Side-chain replacements in a nanobody against a heavy-metal-associated domain

The target surface considered here is formed by two helices and their neighbouring loops, and it mixes hydrophobic, polar and charged side chains. It belongs to a bacterial heavy-metal-associated domain-containing protein, and the binder was a nanobody (VHH). All structures and binding outcomes below were predicted by computation, and none was measured in an assay.

Target sequence: MKENNISRYAEKKENALMETVVLKVSGMETEKDPKKVRRAAKQFEGVSKVTVNQETGEVEVGFEPPATLNVIKLAIEEEGFTVSE

Starting nanobody: QVQLQESGGGLVQPGGSLRLSCAASGLISSNNRMSWYRQAPGKERELVATTYAGGGPSQYADSVKGRFTISRDNAKNTVSLQMNSLKPEDTAVYYCNLKDYTGRKIYDYWGQGTQVTVSS

Residues are numbered sequentially along each chain, without an antibody numbering scheme. Each candidate was made from the working design, the best obtained up to that point, and compared with it. The first working design was the starting nanobody, which could not be placed on the target with confidence.

(1) With Y52T, the binder was predicted to rank below the working design. The replacement exchanged an aromatic ring in CDR2 for a small, β-branched alcohol. Neither version had a dependable placement on the target, so the decline could not be traced to a contact.

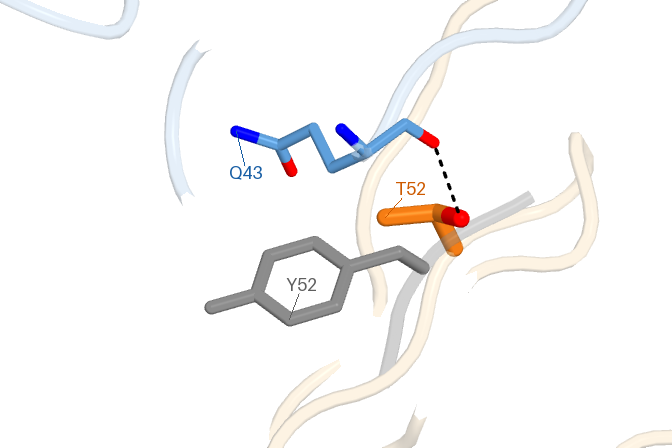
Y52T near target Q43, with the old side chain in gray, the new one in orange and target residues in blue, as in all close-ups. In every panel, a dashed line is a polar contact in that particular model; only those that persist from model to model count as bonds in the text.

(2) The computed expectation was that Y52H weakened binding. Histidine kept a ring at this CDR2 position, although a smaller and more polar one. The binding mode remained uncertain, and tyrosine was retained over both substitutes.

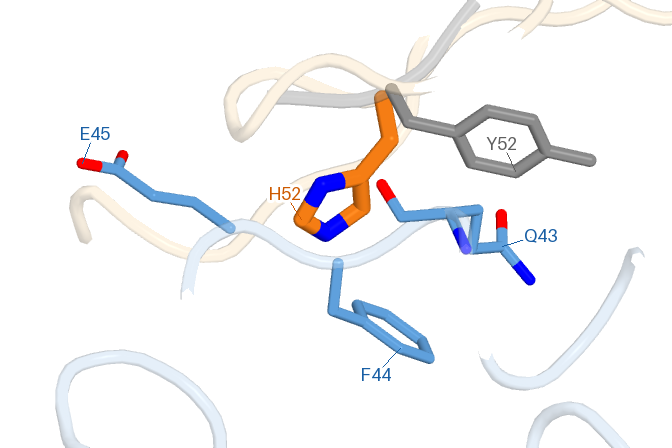
Y52H with target Q43, F44 and E45, the old binder superimposed on the new pose.

(3) When introduced into this binder, Y101V impaired predicted binding. Valine preserved hydrophobic character in CDR3 but gave up the reach, flat face and hydroxyl of tyrosine. Without a reliable complex for either version, it was unclear which loss mattered.

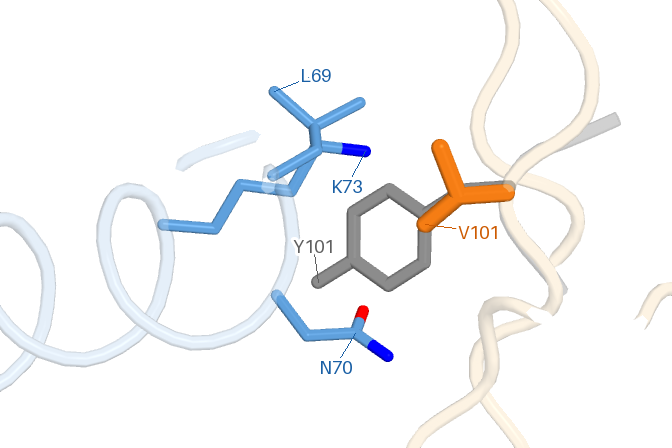
Y101V with target L69, N70 and K73, the old binder superimposed on the new pose.

(4) The net result of G55V+Y101D was poorer predicted binding. One replacement restricted a flexible glycine in CDR2, and the other put a short acid in place of the CDR3 ring. The placement stayed unresolved, and neither change could be blamed individually.

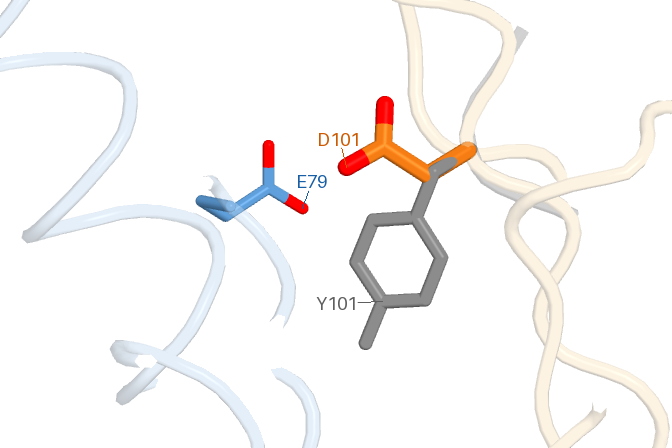
Y101D, from G55V+Y101D, with target E79, the old binder superimposed on the new pose.

(5) Judged against the working design, the K99T variant had a looser modelled hold on the target. It lacked a long, positively charged side chain in CDR3. No trustworthy contacts were available to explain the result, and lysine was kept.

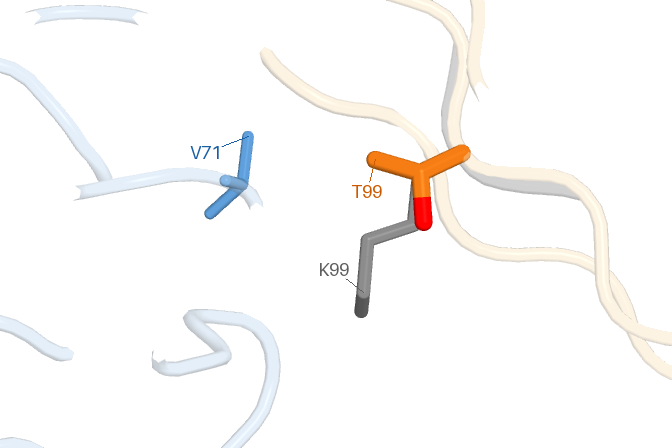
K99T with target V71, the old binder superimposed on the new pose.

(6) With Q59F, the binder likely ranked below the working design in predicted binding. A polar amide in CDR2 became a hydrophobic ring. The added nonpolar surface did not settle the nanobody on the target, and the cause of the decline remained unknown.

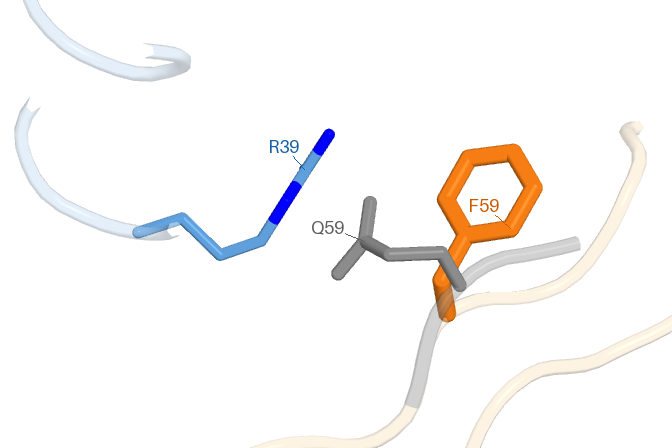
Q59F with target R39.

(7) The models suggested that G54F weakened binding. Phenylalanine added considerable bulk to CDR2 and disfavored backbone angles open to glycine. Either effect could have been costly, but the complexes were too uncertain to tell.

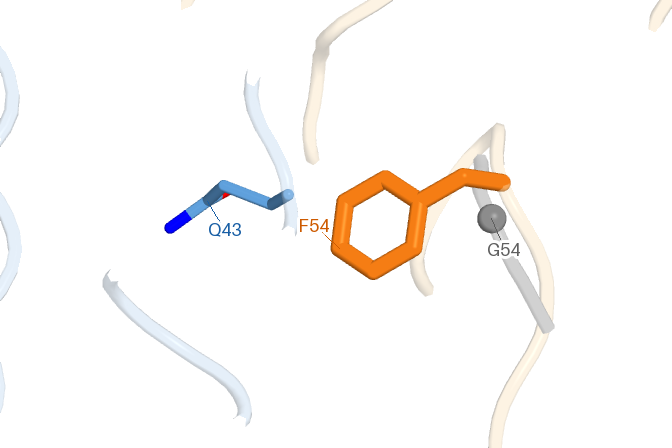
G54F with target Q43, the old binder superimposed on the new pose.

(8) Once introduced, G103V was predicted to impair binding. It placed a branched hydrocarbon at a flexible point in CDR3. Again no contacts could be assigned, and the starting nanobody remained the working design.

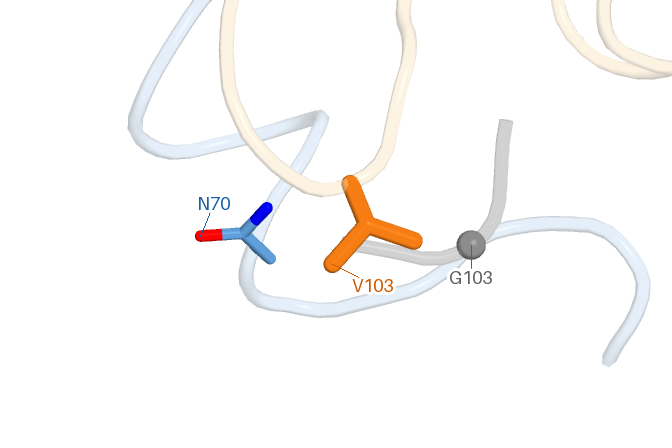
G103V with target N70.

(9) The outcome for A53P was greatly improved predicted binding. The nanobody now adopted a well-defined position, in which the CDR2 proline rested against target Q43 and F44, where a helix gives way to a loop. Proline restricts the backbone and offers a compact nonpolar ring, so it may have both shaped CDR2 and fitted the target there. A53P was carried forward.

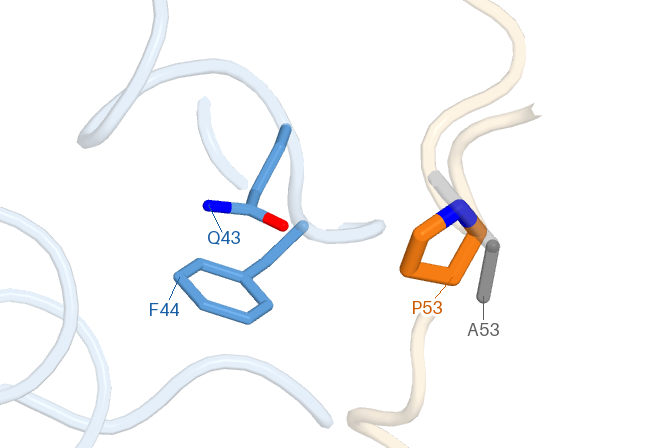
A53P with target Q43 and F44.

(10) Relative to the new working design, the modelled hold of the R104Y variant was neither firmer nor looser. At this CDR3 position, arginine and tyrosine each only grazed target L74. Such marginal contact may explain why exchanging a charge for a ring mattered so little. Arginine was retained.

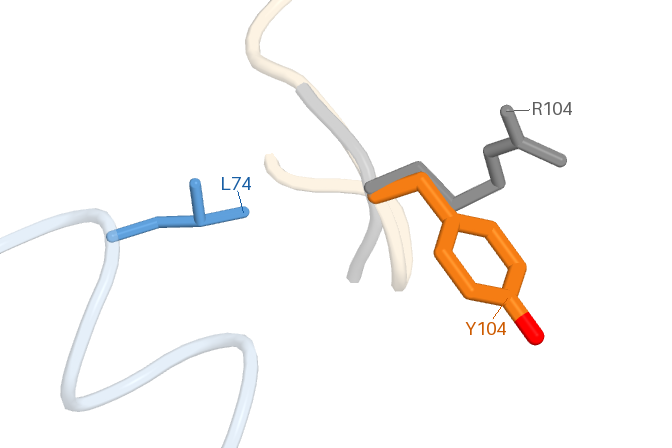
R104Y with target L74.

(11) With S30N, the binder was predicted to rank below the working design. Serine in CDR1 lay against P66 in a target loop, and asparagine did the same. The contacts therefore did not explain the decline, although a larger polar group may be less suited to a proline ring.

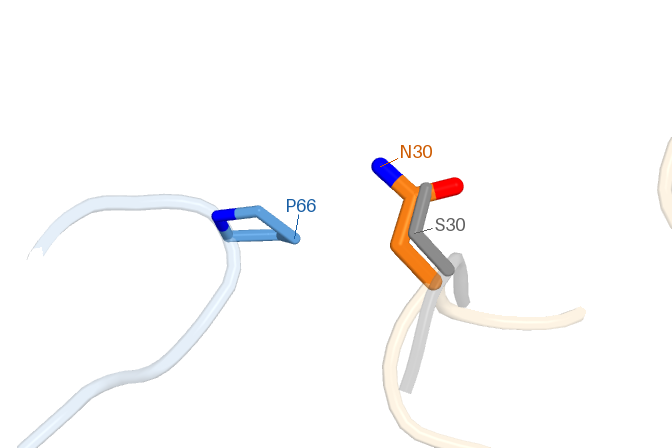
S30N with target P66, the old binder superimposed on the new pose.

(12) The calculations indicated that R33A weakened binding severely. The CDR1 arginine had formed a salt bridge with E78 on a target helix. Alanine has neither the length nor the charge to do so, and the variant lost its defined placement, suggesting that this ion pair helped anchor the complex.

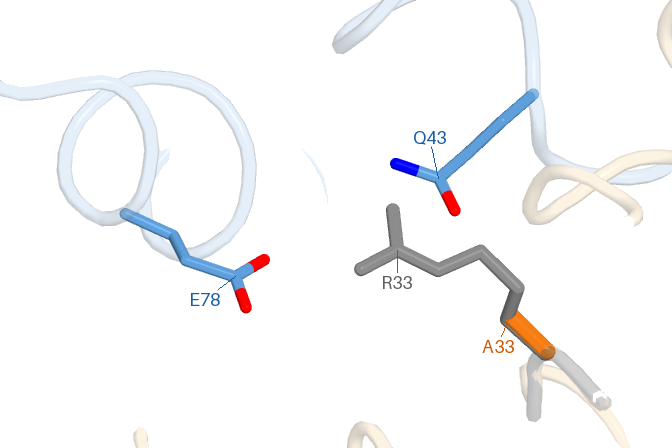
R33A with target Q43 and E78, the variant superimposed on the earlier design's pose.

(13) In this binder, Y101R greatly impaired predicted binding. The CDR3 tyrosine had lain against target F44, V71, A75 and E78 and hydrogen-bonded to E78. With arginine, no reliable binding mode remained. A flexible, charged side chain was probably a poor match for this largely hydrophobic patch, despite the acid at its edge.

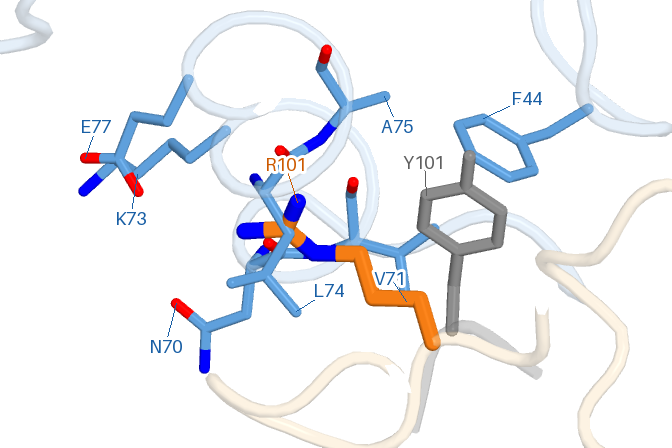
Y101R with target F44, N70, V71, K73, L74, A75 and E77, the variant superimposed on the earlier design's pose.

(14) The result for R33Q was much poorer predicted binding. Glutamine can donate hydrogen bonds, but it is shorter than arginine and neutral, so it could not reproduce the salt bridge to target E78. As with alanine, the placement became uncertain. Polarity alone appeared insufficient at this CDR1 position.

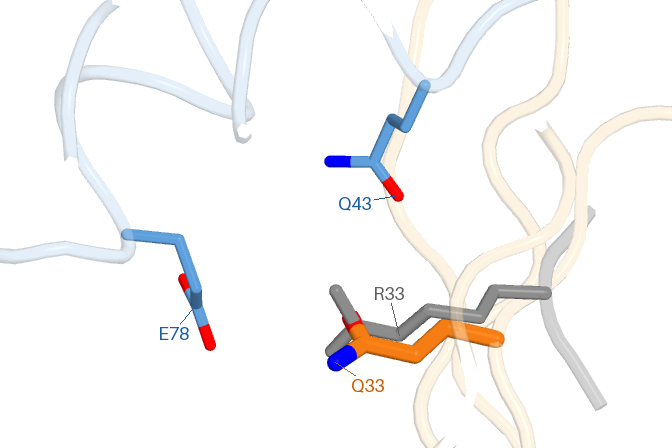
R33Q with target Q43 and E78.

(15) Judged against the working design, the I106Y variant had a far looser predicted hold. Isoleucine in CDR3 had sat against L74 and E78, one turn apart on a target helix, whereas the tyrosine variant could not be positioned reliably. The longer, rigid ring may not have fitted the space that suited a branched aliphatic group.

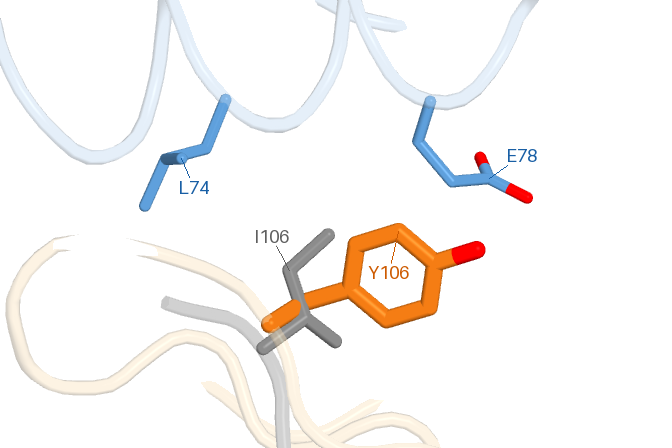
I106Y with target L74 and E78.

(16) With Y101I, the binder was predicted to rank far below the working design. The tyrosine contacts with target F44, V71, A75 and E78 gave way to an unresolved complex. Together with the earlier valine result, this suggested that hydrophobicity was not enough and that the patch favored the reach and flat shape of a ring.

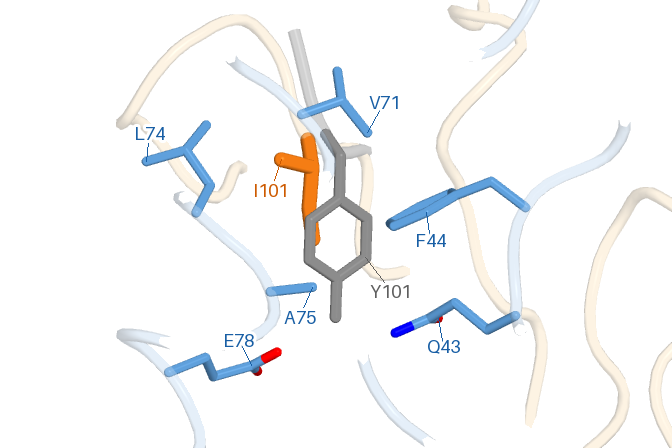
Y101I with target Q43, F44, V71, L74, A75 and E78, the variant superimposed on the earlier design's pose.

(17) The computed expectation was that G56V+Y101F strengthened binding. In CDR2, glycine had made no persistent contact, whereas valine lay against target R39, K42 and Q43, plausibly along the nonpolar stems of those long side chains. In CDR3, phenylalanine kept target F44, V71 and A75 and added L74, while giving up the contact and hydrogen bond with E78. Elsewhere, binder R33 gained a hydrogen bond to target Q43, and binder K99 lost its salt bridge to target E78. Better nonpolar contact may have outweighed the polar losses, but neither replacement was tested alone. Both were carried forward.

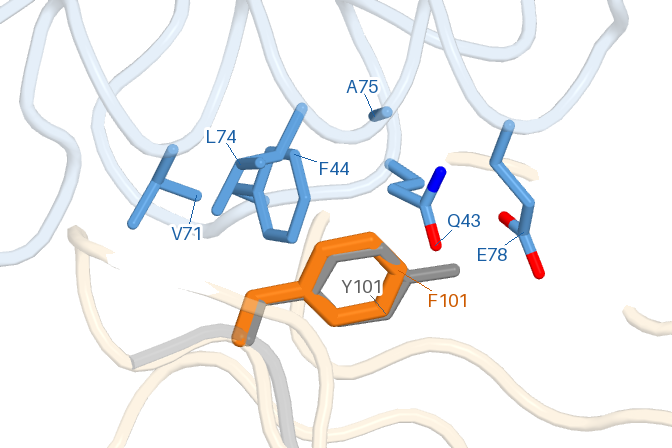
Y101F, from G56V+Y101F, with target Q43, F44, V71, L74, A75 and E78.

(18) When introduced into this working design, G103D improved predicted binding. The CDR3 glycine had only brushed target N70 and L74. Aspartate contacted target T68 and N70 and hydrogen-bonded to T68, at the start of a helix, where a short acidic side chain is often well accommodated. Valine here had fared worse than glycine, so the gain probably reflected polar pairing more than added bulk, although valine was tested in the starting nanobody. G103D was carried forward.

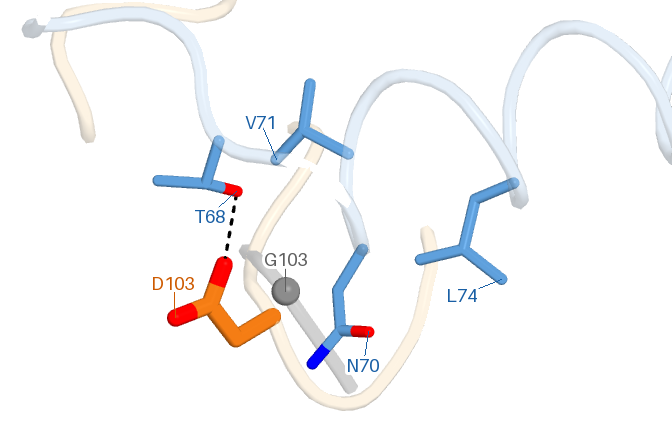
G103D with target T68, N70, V71 and L74.

(19) The outcome for F101W was much poorer predicted binding. Tryptophan touched the same target residues as phenylalanine: F44, V71, L74 and A75. However, binder P53 lost contact with target F44, while binder K99 regained its salt bridge to target E78. The larger ring system may have wedged CDR2 away from the target, a cost that the restored ion pair did not offset. Phenylalanine was retained.

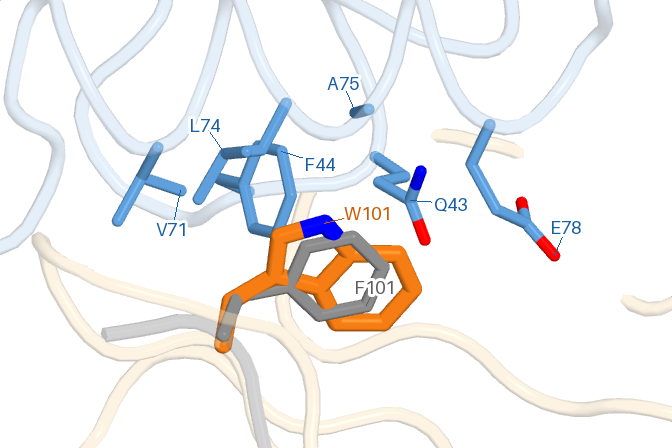
F101W with target Q43, F44, V71, L74, A75 and E78.

The best design overall was candidate 18, carrying A53P+G56V+Y101F+G103D. It was predicted to bind far better than the starting nanobody, and its interface was modelled with confidence.

Final nanobody: QVQLQESGGGLVQPGGSLRLSCAASGLISSNNRMSWYRQAPGKERELVATTYPGGVPSQYADSVKGRFTISRDNAKNTVSLQMNSLKPEDTAVYYCNLKDFTDRKIYDYWGQGTQVTVSS

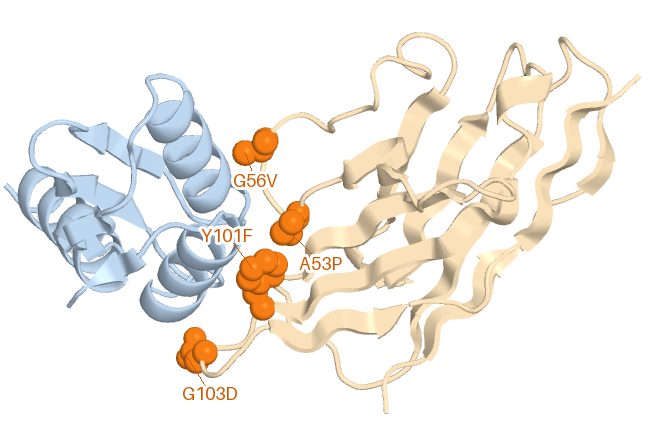
The final complex, with the target in pale blue, the binder in pale orange and side chains that differ from the start as orange spheres.

On this target, the predictions favored a single aromatic ring at binder position 101, covering the hydrophobic patch of target F44, V71, L74 and A75. The best design had phenylalanine there and tyrosine also served, whereas aliphatic, charged and larger side chains fared worse. Around that patch, the models favored a long cation, binder R33, reaching target E78 and Q43; a branched aliphatic group, binder I106, against target L74 and E78; and a short acid, binder D103, at target T68 and N70. Binder S30 was preferred to asparagine beside target P66. Binder N31, which was never varied, touched target F44 and V71 and hydrogen-bonded to the backbone of P66.

In CDR2, the predictions favored a rigid proline at position 53 against target Q43 and F44. They also supported valine at 56 along target R39, K42 and Q43, though only in combination with Y101F. Binder Y52 lay against target Q43, binder G54 formed a backbone-to-backbone hydrogen bond with it, and binder P57 and Q59 met target R39 through a backbone hydrogen bond and close contact, respectively. Replacements at 52, 54 and 59 were unfavorable, but were tested only before the binding mode was defined. Above all, the predictions argued against shortening and neutralizing binder R33, placing tyrosine at 106, or departing from a six-membered aromatic ring at 101.